User: The target is a DUF2283 domain-containing protein from Pseudonocardiaceae, possibly just one domain of it, and the binder is a 92-residue minibinder.

Target: MNSKWPVVEVDNEANAAYIGFSERSGRIASDSIPVRSKQGDVIALLDFGPDGQLLGVELLDARKQVPDALRDRIRYLPAEPPGESS

Starting binder: SRRDLLFLLTMLRRILFKLQRGEPGGLDPAEVVESARKDFQEAYDELVSKNADPRVVAAMGEAGQEVTAPGLTIEQRIELAKEWIAREEARL

Co-folded model of the target and the binder:
């Protein structure tokens, strides 16, 4: 594994996660496209930048949706402070 | 209804997470706020389009107006979003 990406941020209280694919995932999406269940509930969103690049994925049912393969990439929120005032 | 309230809370938490990315060292706060305004509008429009619980529709609209009001710092917006989440969670 030659980079810190993807990074998965998880909020266990909200049962939500964000998968960021590069340092660009720290940029504001220009378009967030909802993904819906068969029942019509929004269960995820795809975040795209202004140039159309995929920035990340918002997951709104993290316990179900975050794959085991990404477990080593998870950072839980609230995050442990890495060195004060970082 | 409970389903509508859960949608409201999901959108508020999503938007709170976005606002926190506008704190110092992060994204441009002005861009974050404009993006949050769009998110609030879209969530509001969805609730209206599905004829959701009127109390939830009103809460979504009011939260959007308060959190994205002009003249607030990003930190003030974050605190307002947290207050809205706590208030609406108490209704579950």

What is the site like?

Reply: It is mostly strands and loops. The target offers acidic side chains such as E9, D11, E13 and E58, basic R27 and R36, and nonpolar surface including A16, A17, Y18, I28, L45 and L60. The binder meets it mainly with helix 1. All structures and binding outcomes here are predicted, not measured.

User: With the starting binder as the reference, is the target predicted to be bound less tightly after E46->R?

Reply: Yes, far less tightly. Binder E46, on helix 2, forms a salt bridge with target R36, and the mutant has no reliable pose. Arginine probably turns that attraction into repulsion.

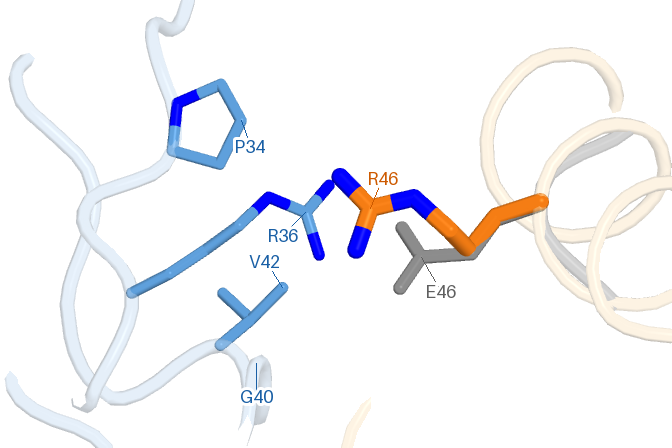
E46->R near target R36, with the old side chain gray, the new one orange and target residues blue. The close-ups each come from a single predicted structure, whose polar contacts are dashed; a bond that most other predictions lack is treated as absent in the text.

User: Is R14->T with L27->R a gain or a loss?

Reply: A large predicted loss, with no dependable placement. Binder R14, on helix 1, lies against target L45 and pairs with E58, while the binder's loop residue L27 rests on target G26 and R27. Threonine cannot make the salt bridge, and the new arginine could repel target R27. Either may be responsible.

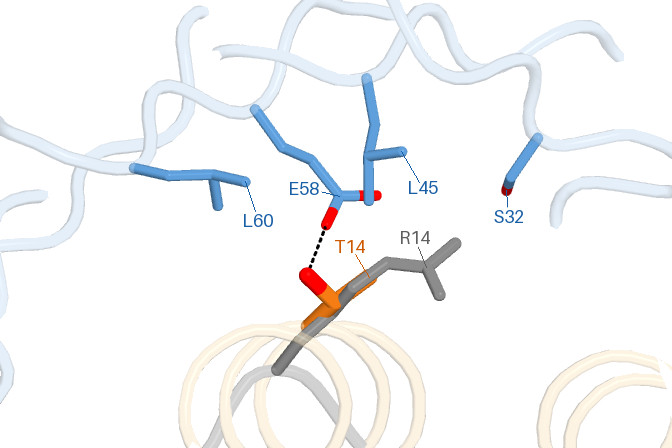
R14->T beside target L45, E58 and L60.

User: Does R21->S with E46->W improve affinity?

Reply: No, predicted affinity drops sharply, and the pose becomes uncertain. Binder R21, on helix 1, only grazes target Y18, S25 and G26. Tryptophan cannot keep the salt bridge to target R36, a plausible cause, though the two mutations are not separated.

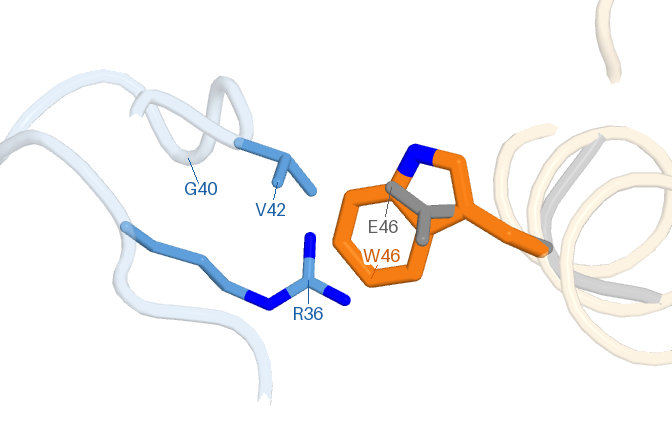
E46->W near target R36, G40 and V42.

User: What is the expected affinity change for F7->E with E31->V?

Reply: A large decrease, with no convincing pose. Binder F7 on helix 1 just brushes target V42, as binder E31 on helix 2 does target I28. Such light contacts do not explain the result.

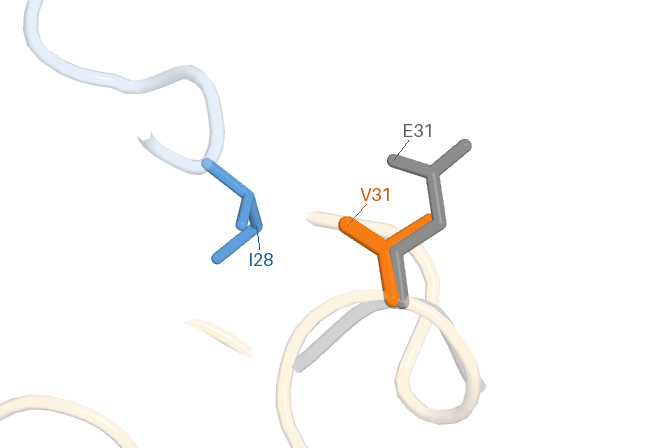
E31->V next to target I28.

User: How would you describe the impact of E46->K on binding?

Reply: Strongly negative, the prediction says, and the binder again finds no settled position. Like arginine, lysine puts a positive charge opposite target R36, so this position appears to want an acid.

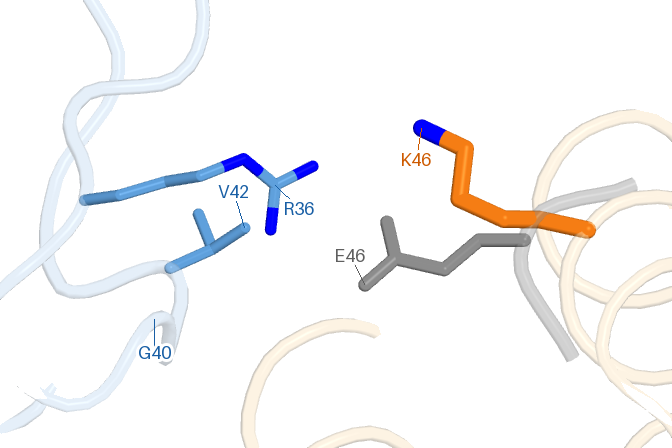
E46->K near target R36, G40 and V42.

User: Is the target bound less tightly after R13->Y?

Reply: Yes, much less in the model, which yields no trustworthy pose. Binder R13, on helix 1, rests on target A14. That contact alone explains little, though losing a positive charge near an acidic stretch of the target may matter.

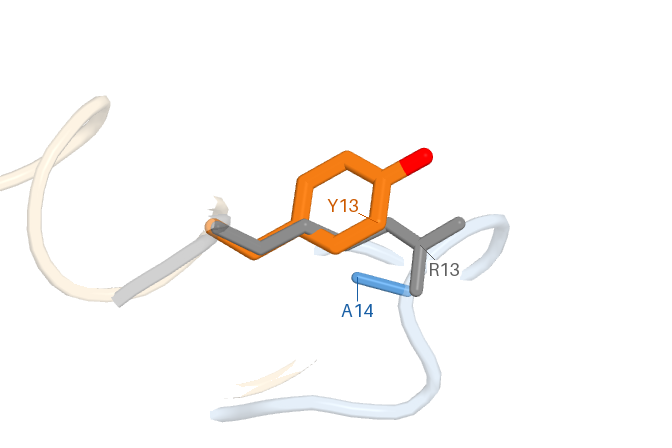
R13->Y beside target A14.

User: Is Q20->K with E83->Q a gain or a loss?

Reply: A large predicted gain, so this mutant replaces the starting binder as the reference. Binder Q20, on helix 1, has no lasting target contact, whereas K20 lies against target D11 and forms salt bridges with D11 and E13. Binder position 83, on helix 4, makes no steady contact either way, but neighboring K82 now touches target E13. Charge matching is the likely reason, although removing the acid at 83 may contribute alongside the new lysine.

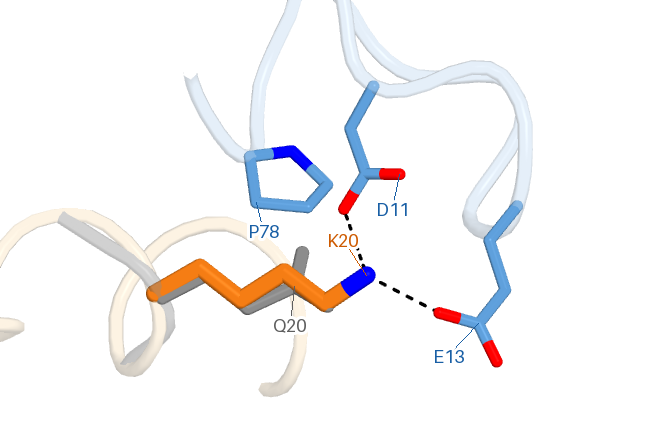
Q20->K with target D11, E13 and P78.

User: Does E23->A improve affinity?

Reply: Yes, predicted affinity improves, and the reference takes on A23. Neither side chain at this helix 1 position steadily touches the target. Elsewhere, binder K20 gains a hydrogen bond to the backbone of target P78 and binder S35 meets target I28, while binder M11 leaves target V42. The benefit seems indirect, perhaps from shedding negative charge near an acidic surface.

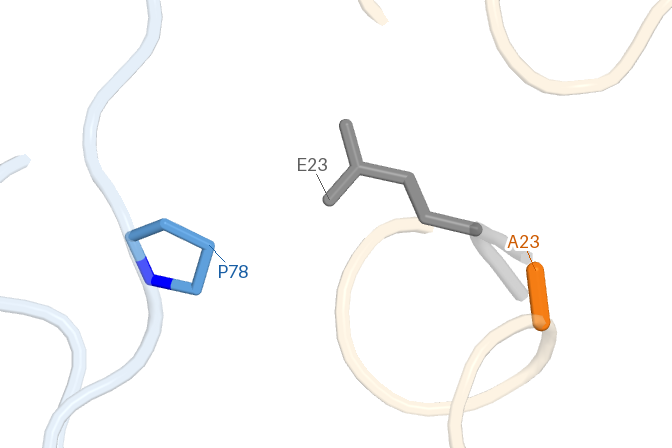
E23->A with target P78.

User: What is the expected affinity change for F17->L with V33->I?

Reply: None to speak of, so the reference stays. Binder F17, on helix 1, covers target E9, D11, A16, A17, Y18 and L77, while leucine keeps only the alanines. Binder position 33, on helix 2, has no steady contact before or after. A smaller nonpolar residue seems tolerable at 17, at least alongside I33.

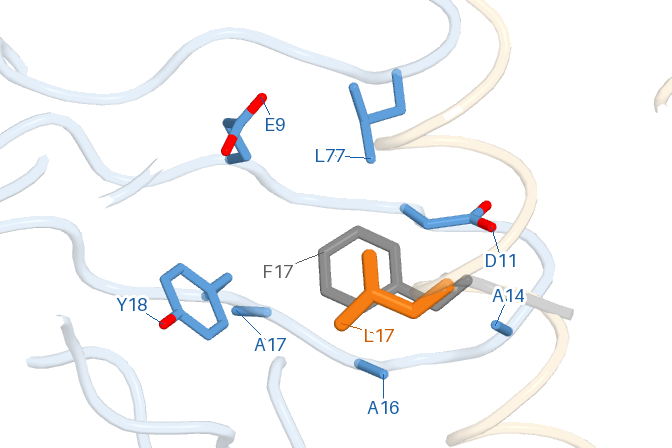
F17->L among target A16, A17, Y18 and L77.

User: What is the impact of F17->Y with E46->R?

Reply: Strongly negative in the prediction, with no credible pose. Tyrosine adds a hydroxyl to the binder ring covering target A16, A17 and Y18. But E46->R alone is enough to unsettle the starting binder, presumably by opposing target R36, so this says little about tyrosine.

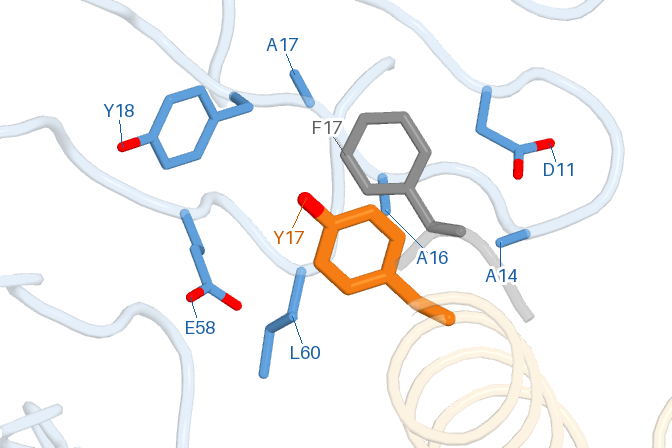
F17->Y near target A16, A17 and Y18.

User: Is the target bound less tightly after R3->Y with R14->Q?

Reply: Yes, far less tightly, as modelled. Binder R3, on helix 1, forms a salt bridge with target D41 and a hydrogen bond to the Q39 backbone; tyrosine only hydrogen-bonds to D41. Binder Q14 still lies against target L45 and L60, but trades the E58 salt bridge for a hydrogen bond. Neutral partners appear to serve these acids poorly, though each mutation's share is unknown.

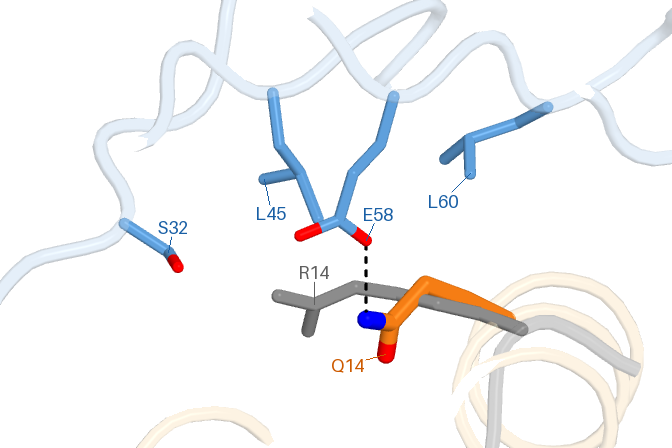
R14->Q beside target L45, E58 and L60.

User: Is G22->F with A36->V a gain or a loss?

Reply: A predicted gain, and both mutations join the reference. Binder G22, on helix 1, makes no steady contact, but phenylalanine settles onto target G26 and I28. Binder position 36, on helix 2, stays out of the interface, while binder E31 now meets target I28 and binder K38 hydrogen-bonds to the target's S30 backbone. Covering nonpolar surface plausibly helps, but valine could contribute too.

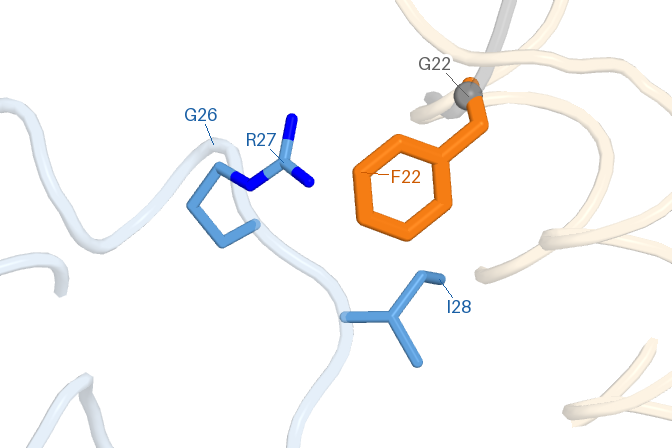
G22->F with target G26, R27 and I28.

User: Does R21->W improve affinity?

Reply: No, computed affinity falls steeply. In the current reference, binder R21 pairs with target E9, rests on Y18 and hydrogen-bonds to the S25 backbone. Tryptophan instead lies against target E9, D11 and L77, and binder F17 loses touch with E9. Bulk apparently cannot replace the charge pairing and hydrogen bond.

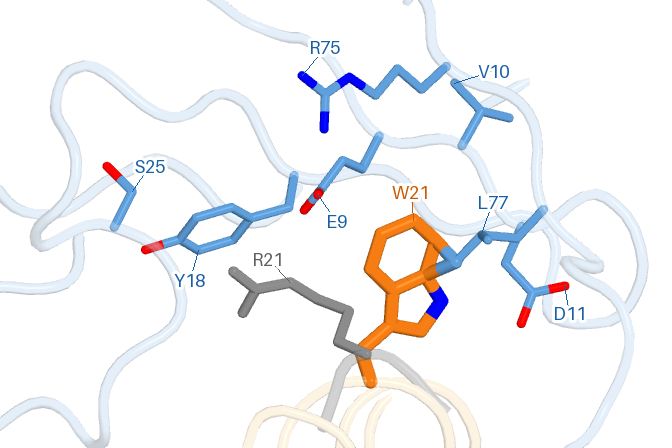
R21->W among target E9, D11, Y18, S25 and L77.

User: What is the expected affinity change for F17->Y with K82->I?

Reply: A large decrease. Binder Y17 hydrogen-bonds to the backbone of target E9 and Y18, but no longer packs against E9 or L77. Binder K82 has a salt bridge to target E13, which isoleucine hardly reaches. The lost charge pair, the hydroxyl's fit or both could be responsible.

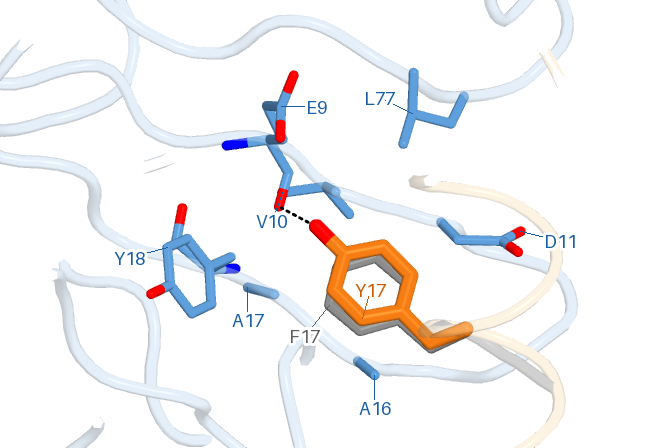
F17->Y among target E9, D11, A16, A17 and Y18.

User: What is the impact of K20->R?

Reply: Negligible in the prediction, so the reference keeps lysine. Arginine preserves the salt bridges to target D11 and E13, though it no longer packs against D11 and binder L16 loses contact with E13. Positive charge seems to matter more here than shape.

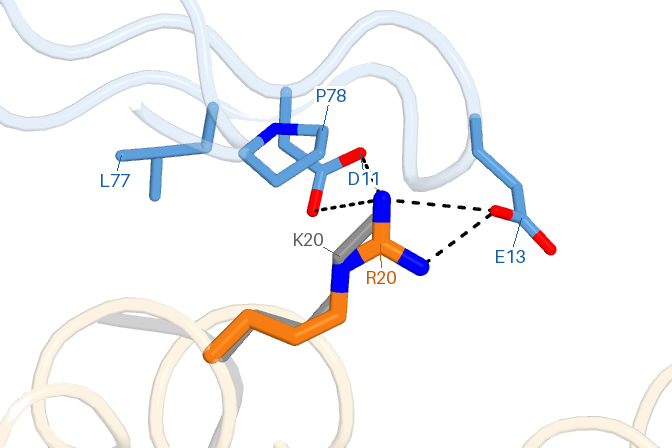
K20->R beside target D11 and E13.

User: Is the target bound less tightly after F7->E alone?

Reply: No, about equally tightly by prediction, and the reference is unchanged. Binder F7 only skims target V42, and glutamate makes no steady contact. This points toward E31->V in the earlier paired loss, although the reference has changed since then.

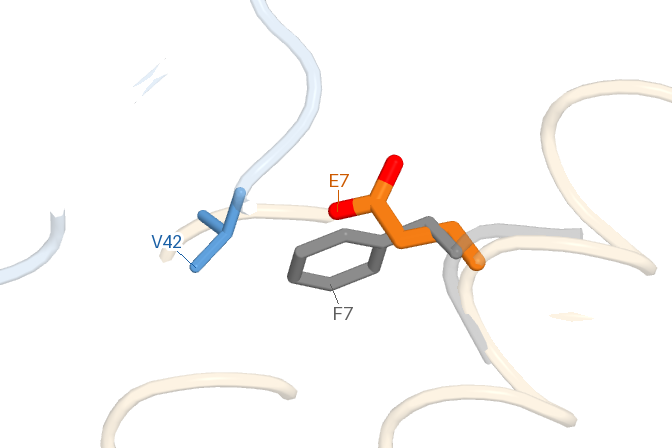
F7->E near target V42.

User: Which design is best overall?

Reply: The one carrying Q20->K, G22->F, E23->A, A36->V and E83->Q. It is predicted to bind far better than the starting binder, with a confidently modelled interface.

Its sequence: SRRDLLFLLTMLRRILFKLKRFAPGGLDPAEVVESVRKDFQEAYDELVSKNADPRVVAAMGEAGQEVTAPGLTIEQRIELAKQWIAREEARL

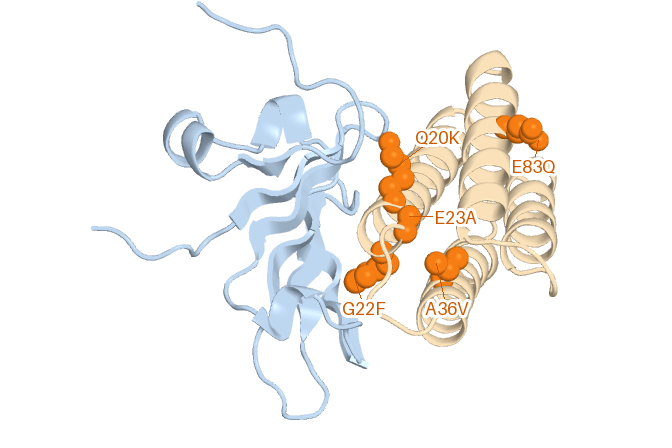
The whole final complex, with the target pale blue, the binder pale orange and side chains that differ from the start as orange spheres.

User: What does this target want from a binder?

Reply: The predictions favor a positively charged helix 1 facing the target's acids: binder R21 at E9, lysine or arginine at 20 for D11 and E13, and probably R3 at D41 and R14 at E58. They also favor keeping binder R13 against target A14 and, less certainly, K82 at target E13. Binder position 46 needs the opposite charge, an acid for target R36.

Nonpolar contacts complete the interface, with phenylalanine or possibly leucine at binder 17 over target A16 and A17, and probably phenylalanine at 22 against target I28. Binder E31, which pairs with target R27 in the final design, seems worth keeping, while position 7 looks tolerant.

In the binder, the predictions argue against a positive charge at 46, tyrosine at 13, tryptophan at 21 and glutamate at 23, and against trading salt bridges for neutral contacts.